The target was the DNA-binding protein H-NS from Alphaproteobacteria, possibly a single domain of it.

Target sequence: MNLDKMNKAELLELQKKVGAAVKNYDDRIRAEAQNKLEAMAKEMGFSLADFTGGKKGKATSAAPKYVHPENPGKTWSGRGRQPQWFKDAIDSGKKPEDLAI

Starting antibody Fv, numbered sequentially along each chain: VH: QVQLQESGPGLVKPSQTLSLTCTVSGYSISSGHFWNWIRQHPGKGLEWIGYIAKTGTTSYNPSLKSRVTISRDTSKNQFSLKLSSVTAADTAVYYCARLVPPKQYWGQGTLVTVSS VL: DVVMTQSPLSLPVTLGQPASISCRSSQSLLDEDGNQGLEWFQQRPGQSPRLLIYGASNRASGVPDRFSGSGSGTDFTLKISRVEAEDVGVYYCYQLFNKPFTFGQGTKLEIK

The two are predicted to dock like this:
């Protein structure tokens, strides 16, 4: 392609087409990179959303509500899945208030 | 508001028993989990001594186990530390504490000096 | 015993700058339920220790959001995003995963 033989209108139209092609290329490469990162995260047991900014969604967790009767390092907020130690305590005859902080 | 306050002699002679009491106000010790004693040696870090759990079960640092007794008196809302056969190495600031998150309670600390 | 090793032991910081303290445990502090038996304490001059972080990453009641904890297993970090004059003191990591419960050596934070 000989740019010196084109008039200004032809050069402007070419510039427009080249700009669009560059943008499409960048978008495709970004998508490929994102897919690779997602695959790597998934192999390690995560999703890419677990790493993006505020999307991790674990800002302030709920405060602990219950504590293990023999291990002060084990607590539970009362939300989500019950820990096995909590189930075991209840099965042994304790009440939730016996474990409340 | 919950408050913890250590009390006991500030000076103890070698070979004697160090005895401290933590008085708790604003909260019943029979309702709380894990009542701890912790000490801090001069110019050094913190050392966990042990606790008495809500259940009455005690747990002690093995480095002190044969010399340590932690007990409670629920009628006085107090728990206590006894450390037998003390030496100069037991000189420290002693803290009582309730160490269960998200909010912990600490006493002000009391200096115990072991000296002849 | 679980050995807790802090770095650095002395940390001079310019006001308004970030600070970072490392803590390494000789054993993993992660349990089967995802709890981490790792806490951070602040001890201001002449005061009792104060809980900053529990479960490696959860801020305790009343702790400013410029304090954050991170890490998992054996390697943990306390960060202060912008150091203020009131942050002067000694910082300790503490494990309550295996008895005896043990503290790091402490990191003395100073304003330079």
């Amino acid at each position: 392609m000989n740019l010196d033989k084109m008039n200004k209108a032809e050069l402007l139209e070419l510039q427009k087409k080249v700009g669009a092609a560059v943008k499409n290329y960048d978008d495709r490469i970004r998508a490929e990179a994102q897919n690779k990162l997602e695959a790597m995260a998934k192999e390690m047991g995560f999703s890419l959303a677990d790493f993006t900014g505020g999307k991790k969604g674990k800002a302030t967790s709920a405060a602990p509500k219950y504590v293990h009767p023999e291990n002060p390092g084990k607590t539970w907020s009362g939300r989500g899945r019950q820990p096995q130690w909590f189930k075991d305590a209840i099965d042994s005859g304790k009440k939730p208030e016996d474990l409340a902080i | 508001q919950v408050q913890l306050q250590e009390s006991g002699p500030g000076l103890v002679k070698p070979s004697q028993t160090l005895s401290l009491t933590c008085t708790v106000s604003g909260y019943s010790i029979s309702s709380g989990h894990f009542w701890n004693w912790i000490r801090q040696h001069p110019g050094k870090g913190l050392e966990w001594i042990g606790y008495i759990a809500k259940t009455g079960t005690t747990s002690y640092n093995p480095s002190l186990k044969s010399r340590v007794t932690i007990s409670r008196d629920t009628s006085k809302n107090q728990f206590s530390l006894k450390l037998s056969s003390v030496t100069a190495a037991d000189t420290a600031v002693y803290y009582c504490a309730r160490l269960v998150p998200p909010k912990q309670y600490w006493g002000q600390g009391t200096l115990v000096t072991v000296s002849s | 015993d679980v050995v807790m090793t802090q770095s650095p032991l002395s940390l001079p910081v310019t006001l308004g700058q970030p600070a970072s303290i490392s803590c390494r445990s000789s054993q993993s502090l992660l349990d089967e339920d995802g709890n981490q038996g790792l806490e951070w304490f602040q001890q201001r001059p002449g005061q009792s220790p104060r809980l900053l972080i529990y479960g490696a990453s959860n801020r305790a009641s009343g702790v400013p959001d410029r304090f954050s904890g991170s890490g998992s297993g054996t390697d943990f970090t306390l960060k202060i995003s912008r150091v203020e004059a009131e942050d002067v003191g000694v910082y300790y990591c503490y494990q309550l995963f295996n008895k005896p419960f043990t503290f790091g050596q402490g990191t003395k934070l100073e304003i330079k």

All structures and binding outcomes here were computed, not measured.

VH Tyr27Met + VL Asp33Glu, compared with the starting design, was predicted to reduce affinity. Neither residue at VH 27 held a steady contact, and the longer VL Glu33 in CDR-L1 rested against target Pro83 as the aspartate had. The contacts did not explain the loss, and the start remained the running best.

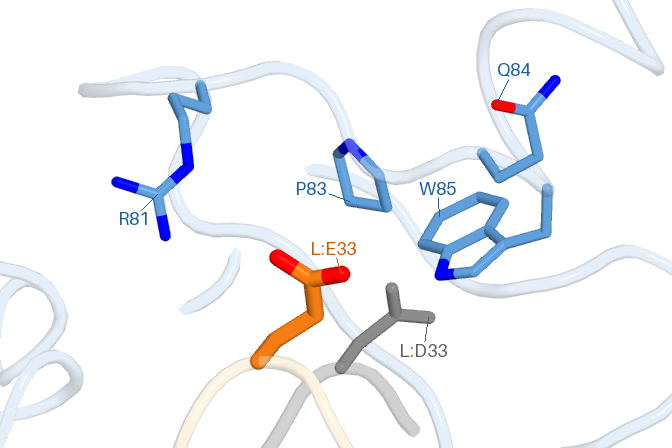
VL Asp33Glu near target Pro83 and Trp85, with the old side chain gray, the new one orange and target residues blue. In every panel, a dashed line is a polar contact in that particular model; only those that persist from model to model count as bonds in the text.

The interface after VH Phe34Asn + VL Leu96Phe was plausibly far less stable, and no reliable pose emerged. VH Phe34 in CDR-H1 had covered target Val67 and the loop from Pro69 to Pro72, while VL Leu96 in CDR-L3 had lain against Pro72 and Gly73. A small, polar asparagine probably could not cover so broad a surface, although neither replacement was tested alone.

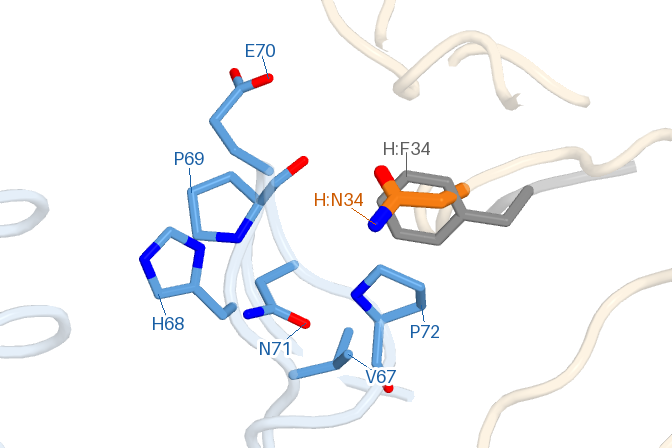
VH Phe34Asn beside target Val67 through Pro72.

Introducing VH Ala53Leu + VL Leu96Thr lowered predicted affinity. VH 53 only grazed target Pro69 with either side chain. VL Thr96 exchanged the leucine's packing for a hydrogen bond to the Gly73 backbone. In the shifted pose, VH His33 left target Val67, Leu99 and Ala100 and bonded to the Asp98 backbone, while VL Lys99 formed a salt bridge with Glu70. The new polar contacts apparently did not repay the lost packing.

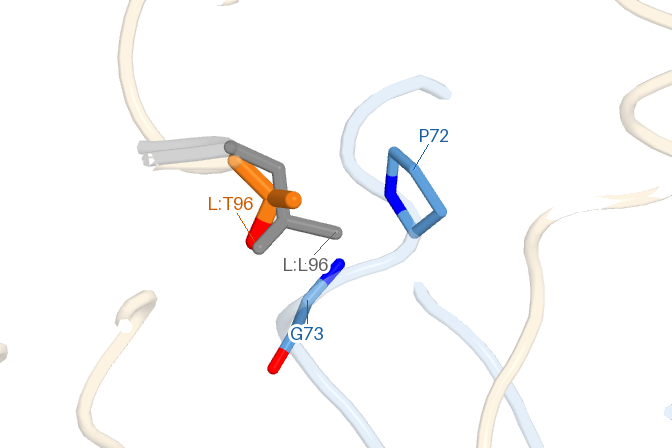
VL Leu96Thr at target Pro72 and Gly73, with the old binder laid onto the new pose.

VH Arg98Lys + VL Tyr54Leu + VL Leu96Met + VL Phe101Tyr was predicted to weaken binding, and its placement was uncertain. VH Arg98 had only brushed target Ile101, but framework VL Tyr54 had packed against Pro64, and VL Leu96 and Phe101 against Pro72. Disturbing both proline contacts together may have been costly, since aromatic and aliphatic side chains fit well against proline rings.

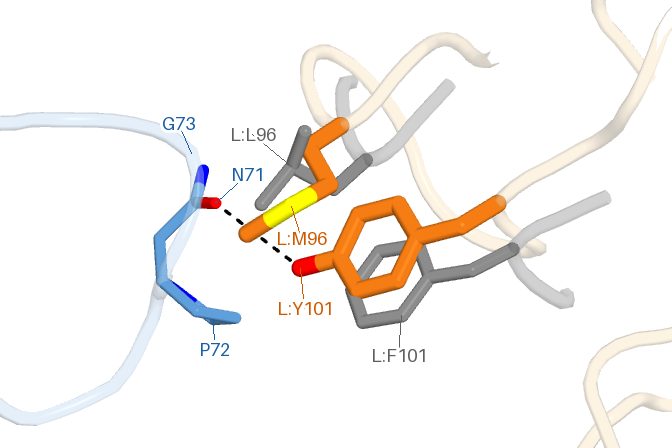
VL Leu96Met and VL Phe101Tyr near target Asn71, Pro72 and Gly73.

The interface after VH Val100Ala + VH Pro102Leu + VL Phe101Ser was plausibly less stable. In CDR-H3, VH Ala100 lost the valine's contact with target Val67 and scarcely reached Ile101, while VH Leu102 still met Pro64. VL Ser101 gave up Pro72. The pose moved, adding contacts at target Gly73 and Thr75 and breaking a hydrogen bond to Ser61. The smaller side chains probably left nonpolar surface uncovered.

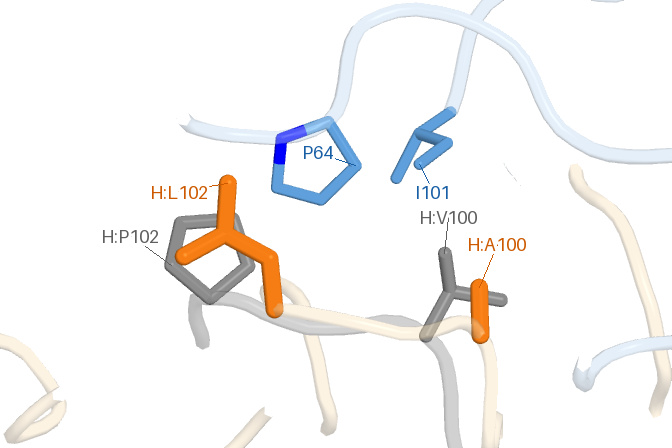
VH Pro102Leu and VH Val100Ala near target Pro64 and Ile101, with the old binder laid onto the new pose.

Introducing VH Lys54Trp + VH Pro102Leu sharply lowered predicted affinity and left no dependable pose. VH Lys54 in CDR-H2 had hydrogen-bonded to the backbone of target Asp98, in an acidic stretch suited to a flexible, positive side chain. Bulky tryptophan may have fitted poorly there, though replacing VH Pro102 against Pro64 could also have contributed.

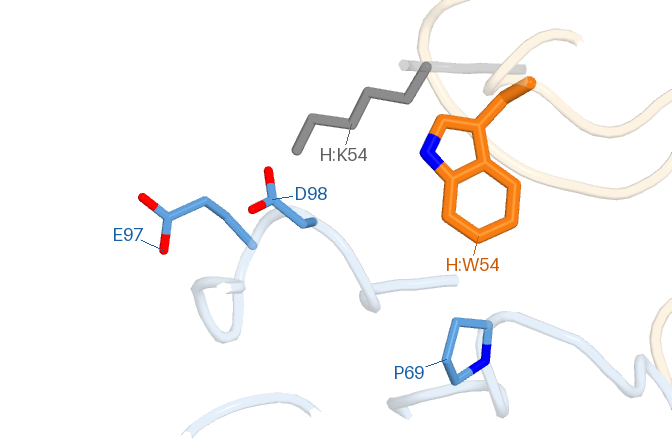
VH Lys54Trp near target Pro69, Glu97 and Asp98.

VH Thr57Ser + VL Phe97Ile + VL Phe101His was predicted to enhance affinity and became the running best. VH Ser57 hydrogen-bonded to target Glu70, which the threonine had only skimmed. Whereas VL Phe97 had hardly reached Asn71, the isoleucine bonded to it through its own backbone and packed against Gly73 and Lys74. VL His101 kept a ring on Pro72. The pose shifted, and VL Asp31 gained a salt bridge to Lys74. A closer fit along this target loop was the likely benefit, with no single replacement isolated.

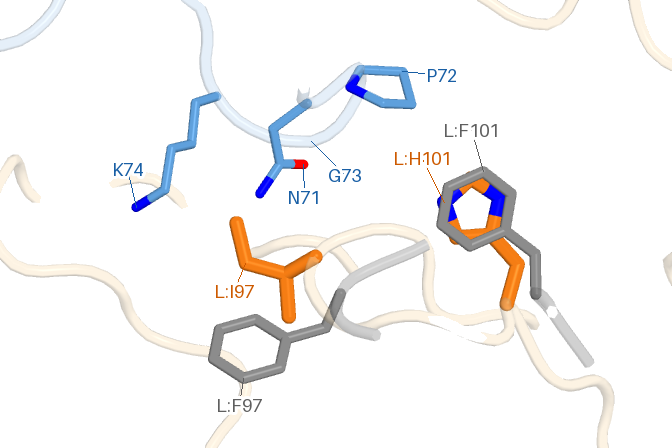
VL Phe97Ile and VL Phe101His beside target Asn71 through Lys74.

The interface after VH Phe34Asp + VH Lys54Arg + VH Thr55Lys + VH Pro101Tyr was plausibly far less stable than in the new running best, and could not be modelled reliably. VH Lys54 and Thr55 had bonded to target Asp98 and Glu70, respectively, while VH Pro101 had made only glancing contacts. Again a small polar residue had displaced VH Phe34, suggesting that its broad ring mattered. Aspartate might also have repelled Glu70.

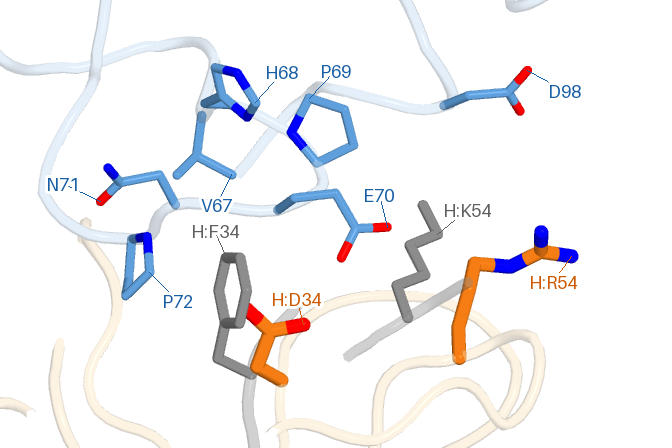
VH Phe34Asp and VH Lys54Arg near target Val67 through Pro72 and Asp98, with the mutant laid onto the earlier pose.

Introducing VH Val100Ser + VL Asn58Asp + VL Ile97Trp greatly lowered predicted affinity. VH Ser100, like alanine before it, lost target Val67 and only grazed Ile101. VL Asp58 gained just a faint contact with target Lys58. VL Trp97 still lay against Gly73 and Lys74, but its backbone bond to Asn71 was absent, as were the salt bridges from VL Asp31 and Glu32 to Lys74. Reduced packing and lost charge pairing probably both counted.

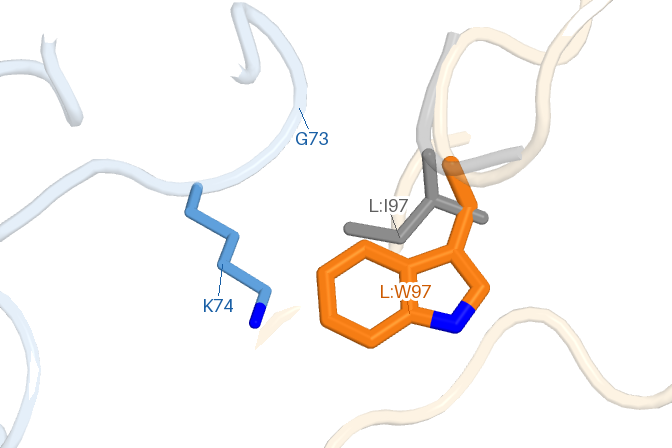
VL Ile97Trp at target Gly73 and Lys74, with the old binder laid onto the new pose.

VH His33Leu + VL Asn35Pro + VL Ser57Asp was predicted to reduce affinity. VH Leu33 packed against target Val67, Leu99 and Ile101 but could not supply the histidine's hydrogen bond to the Ala100 backbone. VL Pro35 lost the asparagine's bonds to Thr75, and the salt bridge from VL Glu32 to Lys74 disappeared. VL 57 had no steady contact in either form. The missing polar interactions were the likely cost.

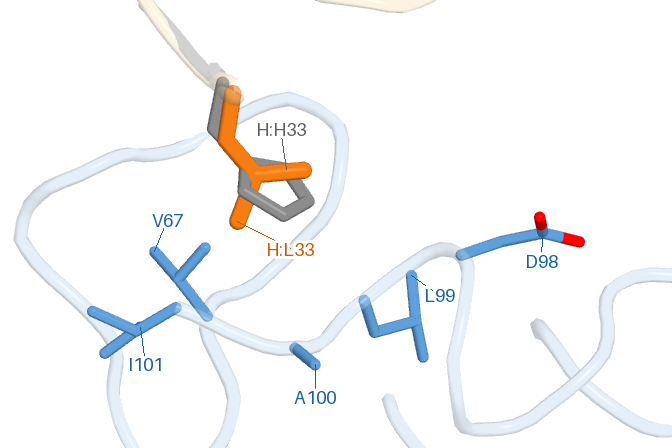
VH His33Leu near target Val67 and Asp98 through Ile101.

The interface after VH Pro102Asn + VL Leu96Phe + VL Ile97Ser was plausibly about as stable as before, so the running best stayed. VH Asn102 still met target Pro64. VL Phe96 kept the packing on Pro72 and Gly73 without the backbone bond to Gly73, and VL Ser97 only brushed Asn71. In the shifted pose, new contacts from VH His33 to Asp98, VH Pro101 to Thr75 and VH Lys103 to Ile101 may have compensated. Tolerance of VL Phe96 here cast more suspicion on VH Phe34Asn for the earlier loss.

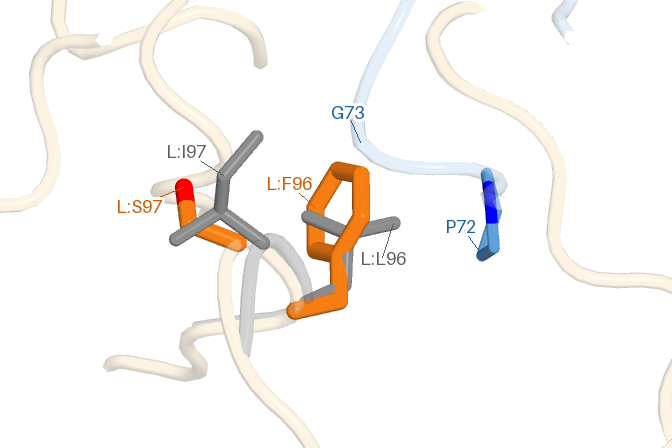
VL Leu96Phe and VL Ile97Ser near target Pro72 and Gly73, with the old binder laid onto the new pose.

Introducing VH His33Leu + VL Leu96Ile lowered predicted affinity. VH Leu33 touched target Val67 and Ile101 but lost Leu99 and Ala100, including the hydrogen bond. VL Ile96 still packed against Pro72 and Gly73, without the backbone bond to Gly73. Both mutants carrying VH Leu33 had now fared worse, suggesting that this site preferred a side chain able to hydrogen-bond as well as pack.

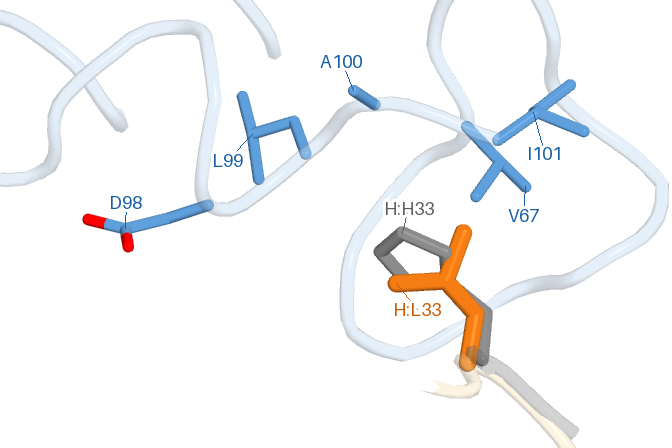
VH His33Leu near target Val67, Leu99, Ala100 and Ile101, with the old binder laid onto the new pose.

VH Lys103Phe + VH Gln104Ala was predicted to enhance affinity and became the running best. Neither original CDR-H3 residue had held a steady contact. VH Phe103 now packed against target Ile101, VH Ala104 stayed clear, and VH His33 added a bond to the Asp98 backbone. Covering more of the nonpolar isoleucine was the likeliest gain, although the two replacements were never separated.

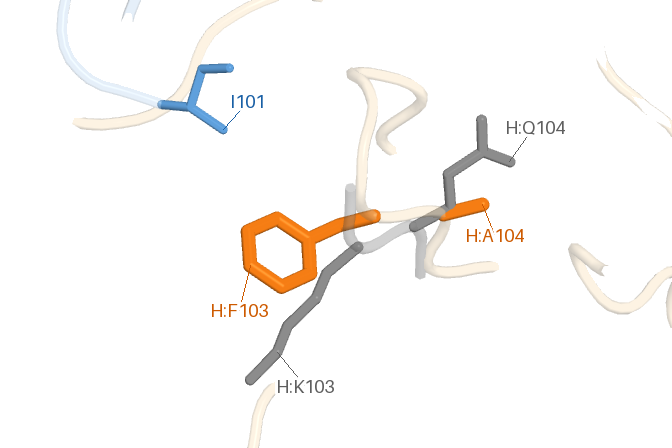
VH Lys103Phe and VH Gln104Ala near target Ile101, with the old binder laid onto the new pose.

The interface after VH Ile29Val + VH Ser31Asn + VH Ser59Thr was plausibly about as stable as before, and the mutant was not kept. None of these CDR-H1 and CDR-H2 positions made a lasting target contact before or after, consistent with mild replacements having little effect.

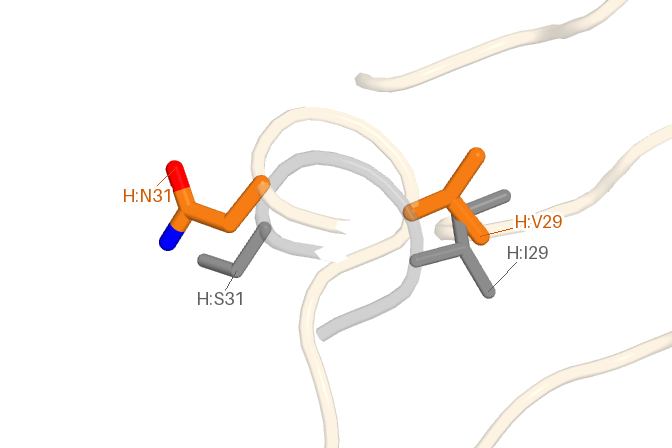
VH Ile29Val and VH Ser31Asn, with no target residue close enough to be drawn.

Introducing VH Ile29Val + VH Thr55Pro + VH Arg98Tyr + VL Asn98Leu raised predicted affinity, making this mutant the running best. VH Pro55 traded the threonine's hydrogen bond to target Glu70 for light contact with Pro69, Glu70 and Lys94. VH Tyr98 lost the arginine's slight touch on Ile101, and the other two positions had no steady contact. VH His33 gained packing on Ala100 but lost its bond to Asp98. These contacts did not explain the improvement, which may have come from loop shape.

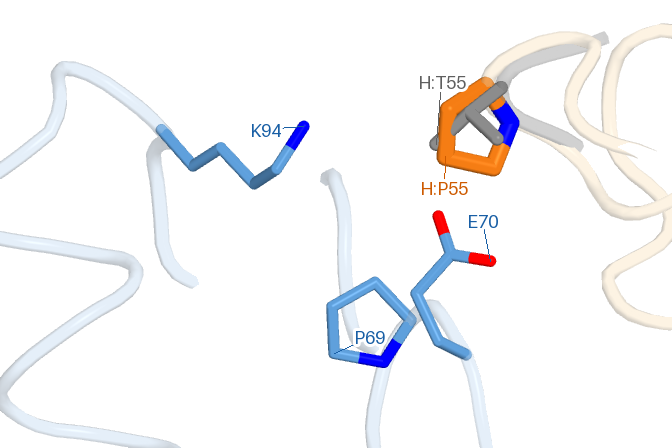
VH Thr55Pro near target Pro69, Glu70 and Lys94.

VH Pro101Val + VH Phe103Trp + VL Leu96Val + VL Ile97Val was predicted to reduce affinity. VH 101 remained marginal, and VH Trp103, despite its size, only grazed target Ile101. VL Val96 lost Pro72 and the backbone bond to Gly73. VL Val97 lost Gly73 and Lys74 and hardly reached Asn71, while VL Asn35 stopped packing against Lys74. The shorter CDR-L3 side chains probably loosened the fit, with no gain elsewhere to compensate.

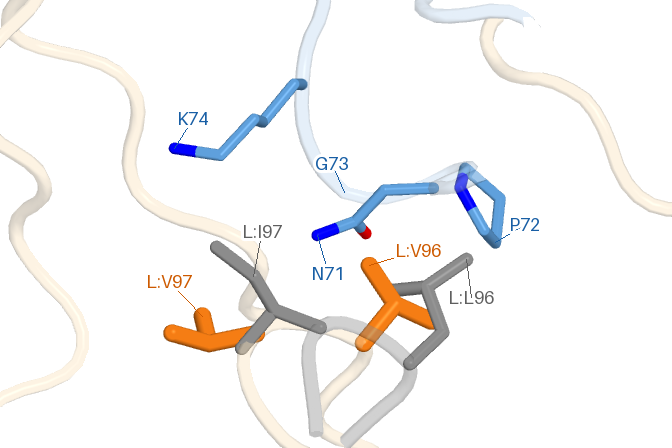
VL Leu96Val and VL Ile97Val beside target Asn71 through Lys74.

The best design overall carried VH Ile29Val + Thr55Pro + Thr57Ser + Arg98Tyr + Lys103Phe + Gln104Ala and VL Phe97Ile + Asn98Leu + Phe101His. It was predicted to bind far better than the start, with a confidently modelled interface.

Final sequence: VH: QVQLQESGPGLVKPSQTLSLTCTVSGYSVSSGHFWNWIRQHPGKGLEWIGYIAKPGSTSYNPSLKSRVTISRDTSKNQFSLKLSSVTAADTAVYYCAYLVPPFAYWGQGTLVTVSS VL: DVVMTQSPLSLPVTLGQPASISCRSSQSLLDEDGNQGLEWFQQRPGQSPRLLIYGASNRASGVPDRFSGSGSGTDFTLKISRVEAEDVGVYYCYQLILKPHTFGQGTKLEIK

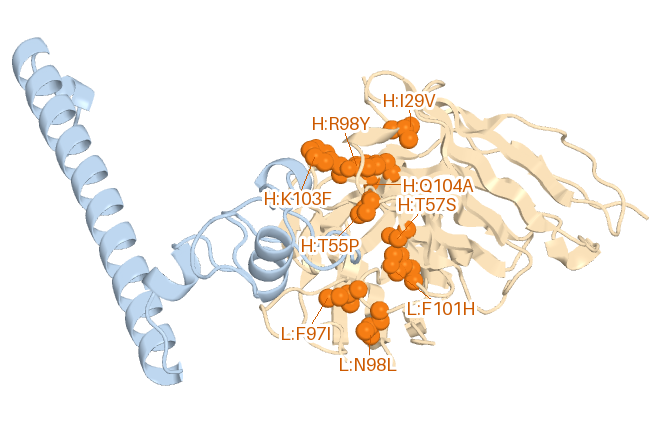
The whole final complex, with the target pale blue, the binder pale orange and side chains that differ from the start as orange spheres.

Although every mutant combined replacements, the predictions favored a close fit along the target loop from Val67 to Thr75. That meant a broad aromatic at VH Phe34, VH Tyr51 and VL His101 against Pro72, and medium-sized aliphatic residues at VL Leu96 and Ile97. Polar partners completed the fit: VH Ser57 for Glu70, VL Asn35 for Thr75, and acidic VL Asp31 and Glu32 for Lys74. At the target's C-terminal end, they favored nonpolar VH Val100 and Phe103 against Ile101, with VH His33 and Lys54 donating hydrogen bonds to the backbone. VL Tyr54 and VH Pro102 covered Pro64, although asparagine was tolerated at VH 102 in one combination.

The predictions disfavored combinations with small polar residues at VH 34, smaller side chains at VH 100, leucine at VH 33, threonine or valine at VL 96, or tryptophan at VH 54, VH 103 or VL 97.